Mutating a minibinder against a regulator of ribonuclease activity B domain

The target was the Regulator of ribonuclease activity B domain-containing protein from Pseudomonadota.

Target sequence: MELVFSMTNSRVSMDWPADADGDVFRRLESNGFDFNKDYAVDYNVDFETWPPVPAALKLLREQYGQIEIYEPDEDGDGYVLFTILGRVTYEGVTSIQRNTSAIMQPYGGICETWGVLH

Starting binder sequence: RLERIIRQARARLRELLEDDPSVAVAVLDPDGRFVAVLTADDVDSPAVLPAEEAANYVPPPGVPEYEVGAR

All structures and binding outcomes here were predicted, and none was measured.

Step 1 made R7L in the starting binder, which served as the parent sequence (the best design so far). In the binder's first helix, R7 had formed a salt bridge with target D73 and hydrogen bonds to the backbone of target E71 and D77. The variant's predicted affinity probably stayed level with the parent's, and the mutation was not kept. L7 rested against target Y79, so nonpolar contact may have offset the lost polar bonds.

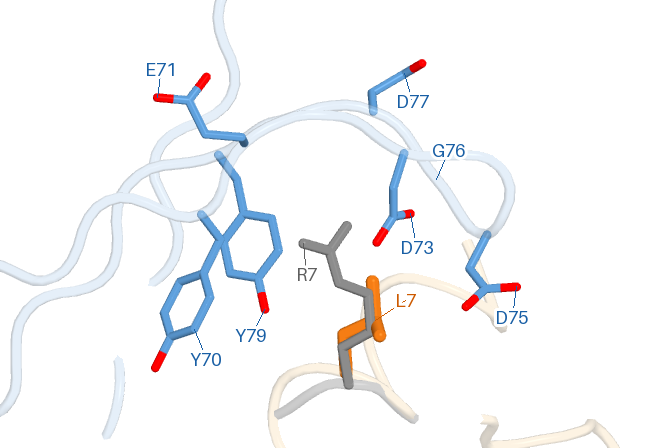
R7L near target E71, D73, D77 and Y79, with the old side chain gray, the new one orange and target residues blue. Here and below, any dashes link polar atoms that lie close in one sampled model; the text follows the consensus of the predictions, so the two can differ.

Step 2 made E65P/Y66M/E67R in the binder's third strand. The backbones of E65 and E67 had paired with target H118 and V116, respectively, and E67 also met target L28 and formed a salt bridge with target R27. Y66 had hydrogen-bonded to target D42 and lain across target G115, V116 and L117. Carrying these mutations, the binder was predicted to bind far worse than the parent sequence. It could not be placed reliably on the target. Proline lacks the amide hydrogen used in strand pairing, and arginine could repel target R27, but neither effect was isolated.

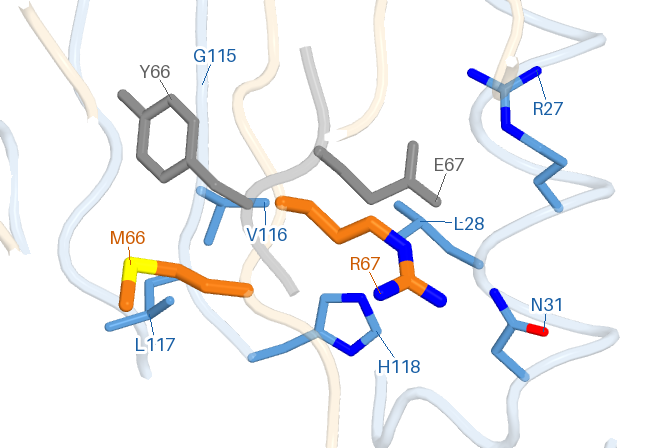
E67R and Y66M laid onto the parent's pose, near target R27, L28 and G115 to H118.

Step 3 made V68K. Binder V68, in the third strand, had only grazed target V24, R27 and T113 to G115. Modeling suggested that the binder lost much of its affinity, and no dependable complex emerged. Although the valine made little contact, a charge beside the paired strands may be costly to shield from water.

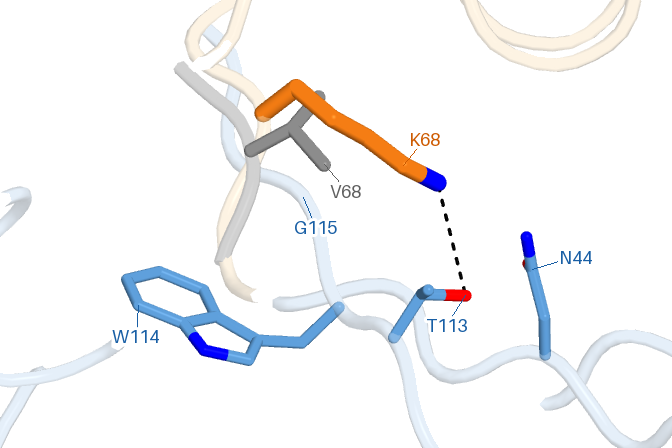
V68K beside target N44, T113, W114 and G115.

Step 4 considered D31A/E67D/V68Q. Binder D31, in a loop, had brushed target R27, the salt-bridge partner of E67, while V68 had touched the target lightly. Relative to the parent sequence, predicted affinity was neither raised nor lowered, and the parent stayed. D67 kept the salt bridge and the pairing with target V116, although binder R7 and R12 lost hydrogen bonds to target D77 and T83. Q68 kept valine's light contacts, suggesting that lysine's charge or length had mattered more than its polarity.

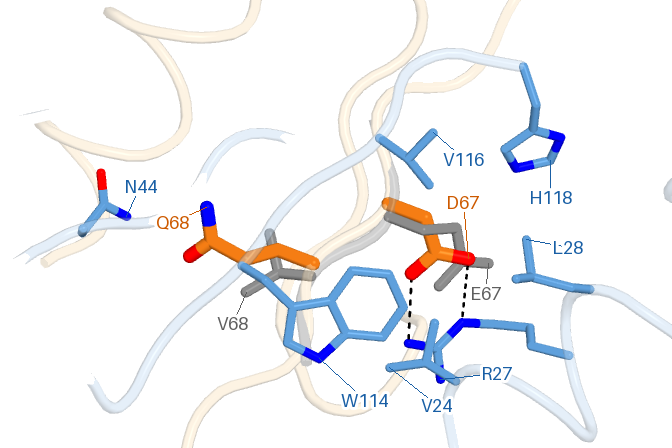
E67D and V68Q with target V24, R27, W114 and V116.

Step 5 made D31G/Y66L/E67H. Binder D31 and E67 had met target R27, one glancingly and one through a salt bridge, and Y66 had contacted target D42 and G115 to L117. The variant's computed affinity probably matched that of the parent sequence, which was retained. L66 covered the same target strand without bonding to D42, and H67 hydrogen-bonded to target R27 while keeping its backbone pairing. The tyrosine hydroxyl therefore seemed dispensable in this combination.

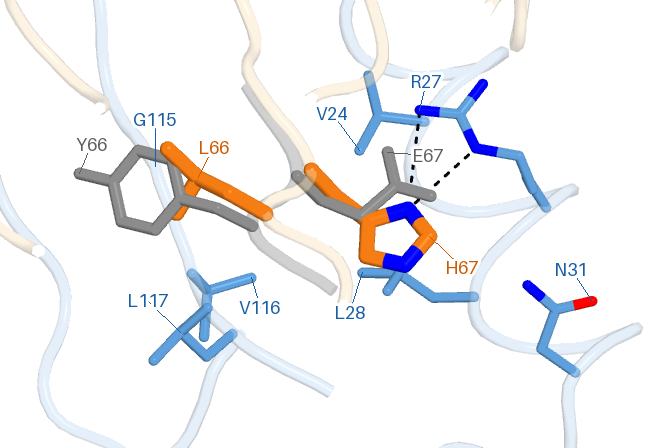
E67H and Y66L with target R27, L28 and G115 to L117.

Step 6 made Y66V alone, replacing the binder ring that had lain over target G115 to L117 and bonded to target D42. With this mutation, the binder was expected to bind far worse than the parent sequence. No trustworthy arrangement was found. Since leucine had been tolerated, the likely trouble was that the shorter, beta-branched valine could not cover the same surface.

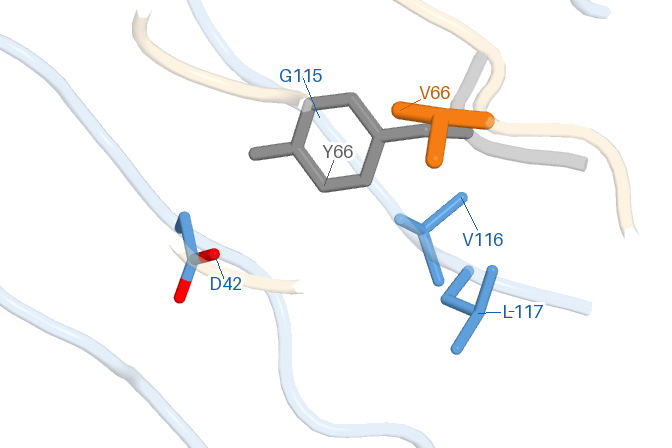
Y66V with target D42, G115, V116 and L117.

Step 7 made R12L/L16V/V25S in the binder's first helix and first strand. All three old residues had leaned on target L117, and R12 also had a salt bridge to target D42 and a hydrogen bond to target T83. Modeling suggested that the binder lost affinity. It shifted on the target, bringing L12 against target D42, N44, T113 and W114. V16 scarcely reached target L117, S25 made no lasting contact, and binder R4 lost its salt bridge to target D46. Losing the arginine's anchor and thinning the packing around L117 may both have contributed.

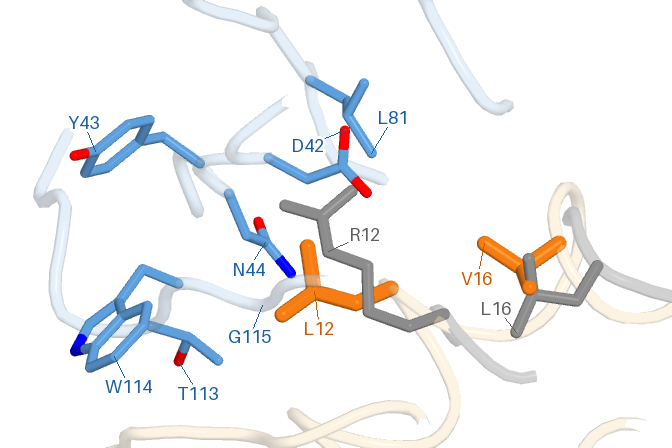
R12L and L16V, with the old binder laid onto the new pose, near target D42, N44, T113 and W114.

Step 8 considered P64K/E65T/G69V in the third strand. Binder P64 had rested on target L117, while E65 and G69 had paired through the backbone with target H118 and W114. Predicted affinity was neither higher nor lower than the parent's, and the mutations were dropped. Those contacts survived, and V69 added packing against target A20, D21, V24 and W114. There appeared to be room for valine, though the extra contact brought the combination no evident benefit.

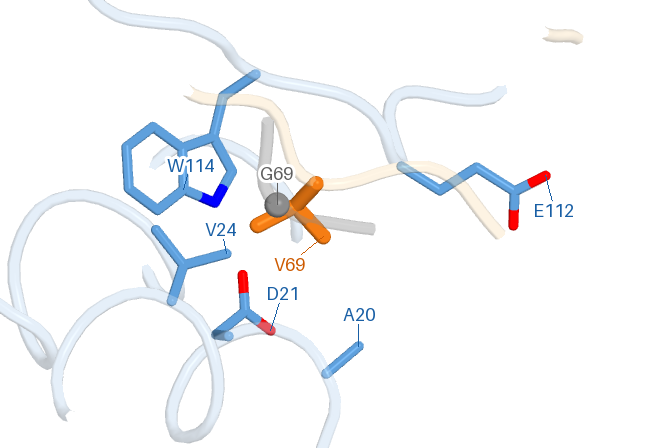
G69V among target A20, D21, V24 and W114.

Step 9 made G32S/E65H/Y66S. Binder G32, in a loop, had skimmed target R27, E65 had paired with target H118, and Y66 had contacted target D42 and G115 to L117. The variant's predicted affinity probably sank far below the parent's, and its position on the target was unresolved. Serine's small size at 66 was a plausible cause, in line with Y66V, but the other mutations could not be excluded.

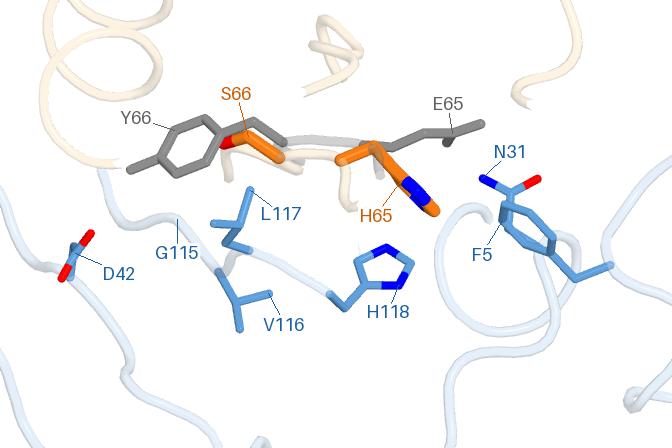
E65H and Y66S with target D42 and G115 to H118.

Step 10 made R4D/Y66L/A70K. In the binder's helix, R4 had formed a salt bridge with target D46 and lain against target N44 and Y79. Y66 had covered target G115 to L117, and A70 had grazed target A20, D21, E112 and T113. Carrying these mutations, the binder bound far worse than the parent sequence in the prediction, with no reliable docking. Y66L had been tolerated in step 5, so suspicion fell on D4 repelling target D46, on the bulkier K70, or on both.

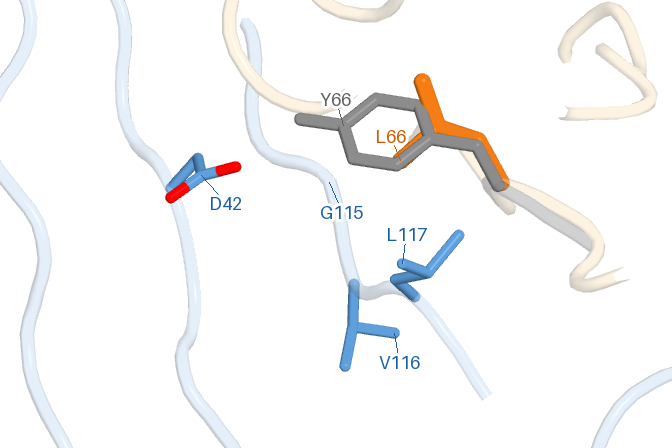
Y66L against target D42, G115, V116 and L117.

Step 11 made L28Y/Y66F/E67R. The binder's own L28, in its first strand, had brushed target R27, with which E67 formed its salt bridge, and Y66 had met target D42 and G115 to L117. Modeling suggested a loss of affinity and left the bound geometry uncertain. Phenylalanine preserves the ring, so repulsion between binder R67 and target R27 seemed a likelier cause, though the new Y28 might also have interfered.

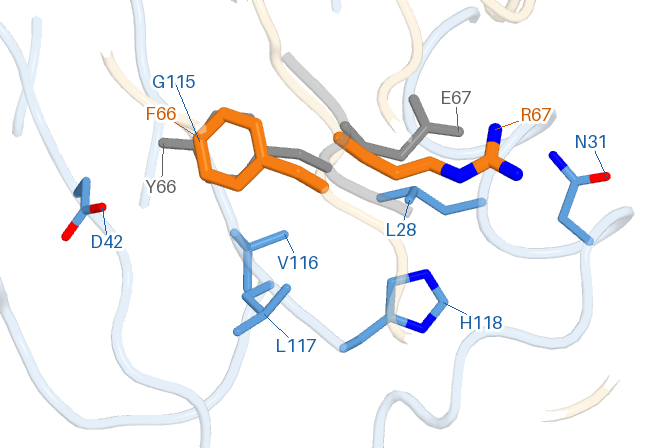
E67R and Y66F near target L28, N31, D42 and G115 to H118.

Step 12 considered R10Y/E65R/G69Y. Binder R10, in the helix, had made no persistent target contact, while E65 and G69 had paired with target H118 and W114. Relative to the parent sequence, computed affinity was lowered, and no contacts could be assigned with confidence. Tyrosine may have been too large for the space that accepted valine at 69, although it was not tested alone.

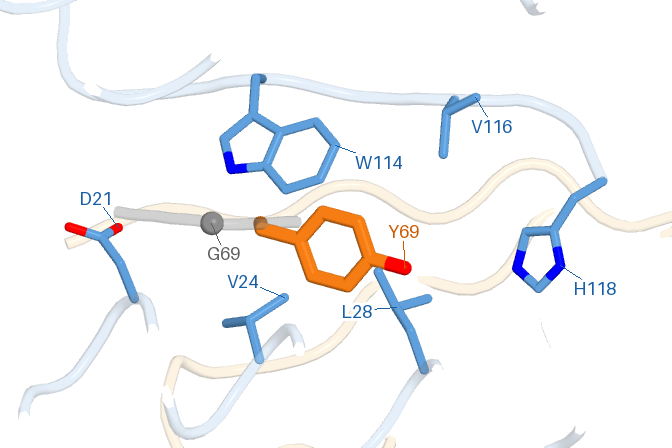
G69Y near target D21, V24, L28 and W114.

Step 13 made E3R/E67K/G69P. Binder E3, in the helix, had touched target D75, E67 had formed the salt bridge with target R27, and G69 had paired with target W114. The variant's modeled affinity probably fell far below the parent's, without a settled binding mode. Proline could have broken the strand pairing, and lysine would have put a positive charge beside target R27.

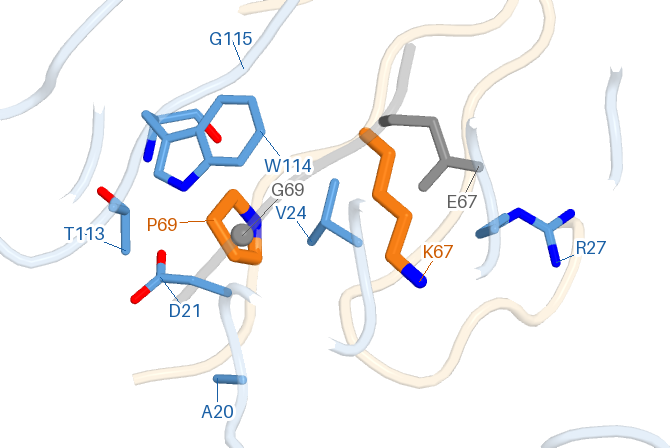
E67K and G69P with target D21, V24, R27 and W114.

Step 14 made V68E, at the binder valine that had lightly touched target V24, R27 and T113 to G115. Carrying V68E, the binder was predicted to bind far worse than the parent sequence, and no convincing complex formed. With lysine and glutamate both harmful and the similarly sized glutamine tolerated, this position appeared to reject charge of either sign.

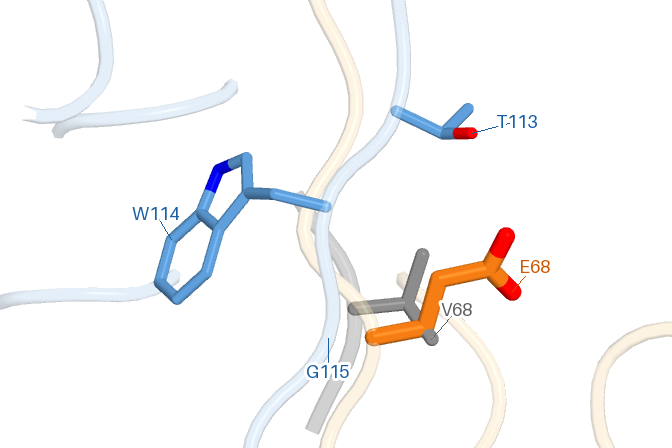
V68E beside target T113, W114 and G115.

Step 15 made R71W at the binder's C terminus, where R71 had lain against target Q97 and paired with the backbone of target E112. Modeling suggested that the binder lost affinity, and its placement became doubtful. A flexible, positive side chain may suit the surroundings of target D21 and E112 better than a rigid aromatic one.

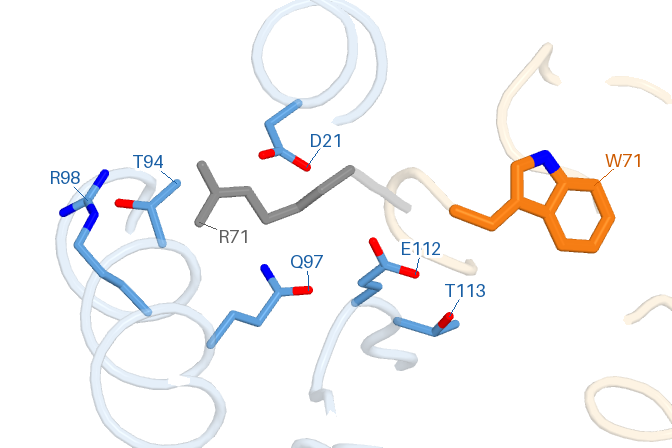
R71W laid onto the parent's pose, near target D21, T94, Q97 and E112.

Step 16 considered L16Y, at a binder helix position that had rested on target L117. Predicted affinity was neither raised nor lowered, so the parent sequence stood. Y16 still met target L117, and binder R7 and A11 gained contacts with target G76 and Y70. Either large side chain seemed able to supply the packing at 16.

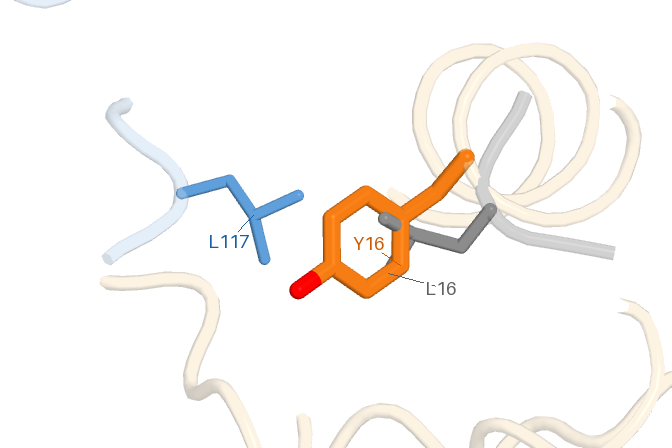
L16Y next to target L117.

Step 17 made R4P/R12E/R71A. Binder R4 and R12 had formed salt bridges with target D46 and D42, and R71 had contacted target Q97 and E112. The variant's expected affinity probably dropped far below the parent's, with no credible bound structure. Removing three arginines near acidic target residues likely spoiled the charge match, and proline might have disturbed the helix, but the contributions could not be separated.

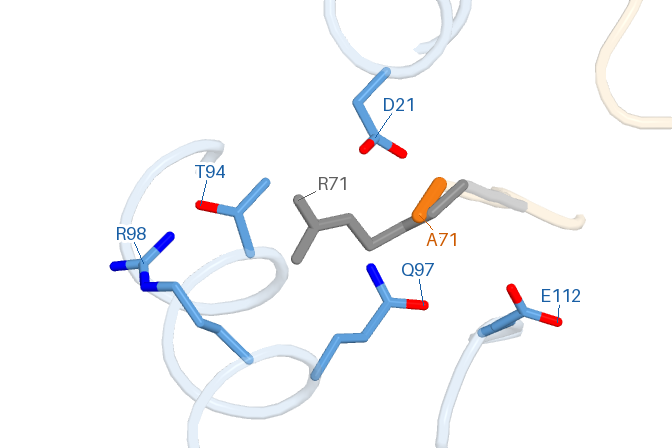
R71A with target D21, T94, Q97 and E112.

Step 18 made A11R. Binder A11, in the first helix, had only just reached target Y70. Carrying A11R, the binder was predicted to bind far better, and it became the parent sequence. R11 formed salt bridges with target D42 and E68, while binder R7 traded its hydrogen bond to the backbone of target D77 for one to target Y79. The long, positive side chain probably engaged acidic groups that alanine could not reach.

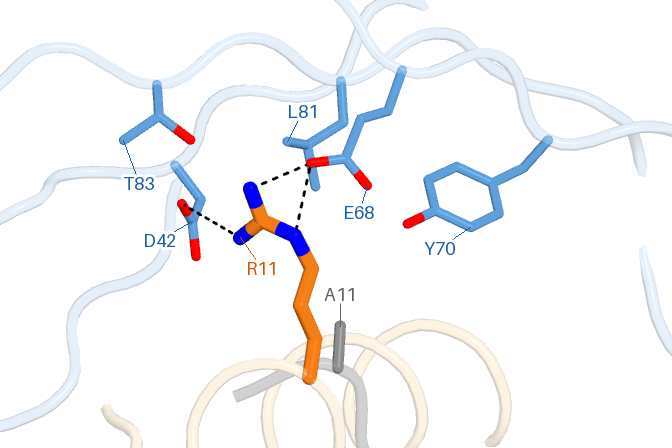
A11R with target D42, E68, Y70, L81 and T83.

Step 19 added P64K/E65L/E67D to the A11R parent. There, binder P64 had touched target L117, and E65 had paired with and rested on target H118. E67 had met target V24 and L28 besides bonding to target R27 and V116. Modeling suggested that the binder gained affinity, and all three mutations were kept. K64 reached target H118 as well as L117, and L65 preserved the old contacts. D67 kept its salt bridge and pairing and added a hydrogen bond to target H118, while the backbone of binder V68 bonded to target R27. A closer fit around H118 may explain the gain, but no single mutation could be credited, and P64K and E67D had each appeared earlier in neutral combinations.

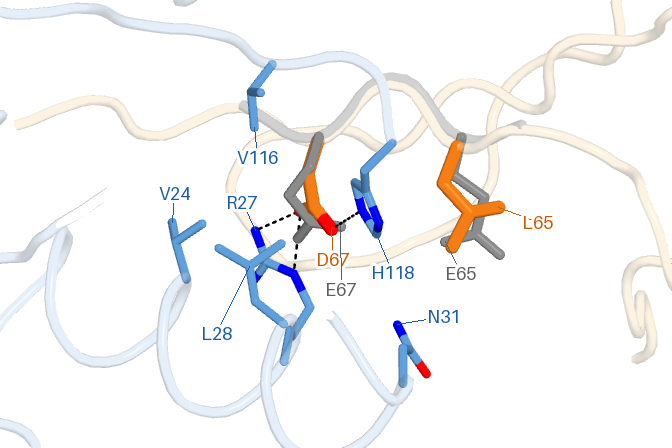
E67D and E65L with target R27, L28, V116 and H118.

The best design overall was A11R/P64K/E65L/E67D, which had a confidently modeled interface and was predicted to bind far better than the starting binder.

Final binder sequence: RLERIIRQARRRLRELLEDDPSVAVAVLDPDGRFVAVLTADDVDSPAVLPAEEAANYVPPPGVKLYDVGAR

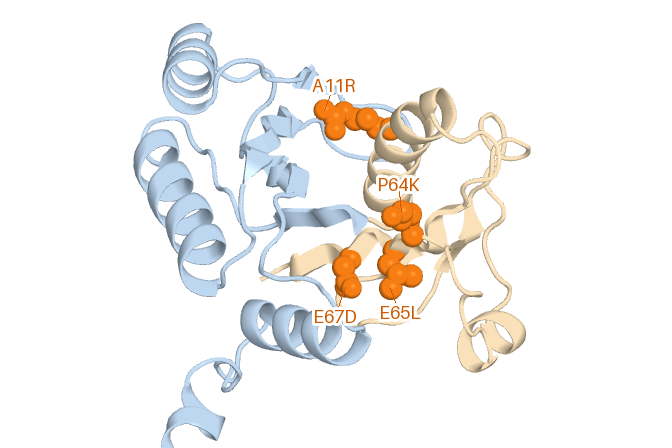
The final complex, with the target pale blue, the binder pale orange and the side chains of A11R/P64K/E65L/E67D as orange spheres.

Taken together, the predictions favored a binder that presented a positive helix to the target's acidic residues and paired a strand with the target's C-terminal stretch. On the helix, arginines at 4, 11 and 12 met target D46, E68 and D42, with R11 the only gain traced to a single mutation. Variants that replaced R4 or R12 fared worse, always alongside other mutations, whereas position 7 also accepted leucine. Binder positions 16 and 25 supplied nonpolar packing around target L117, with leucine or tyrosine serving at 16.

Along the binder's strand and tail, the predictions favored backbone pairing from 65, 67, 69 and 71 to target H118, V116, W114 and E112. They preferred tyrosine or leucine at 66, an acid or other hydrogen-bond partner for target R27 at 67, an uncharged residue at 68, glycine or valine at 69, and arginine at 71, with K64, L65 and D67 favored as a set. Valine at 66, charge at 68 and tryptophan at 71 were each disfavored on their own. Proline in the paired strand, a positive residue at 67 and a large ring at 69 also looked worth avoiding, on the weaker evidence of combined mutations.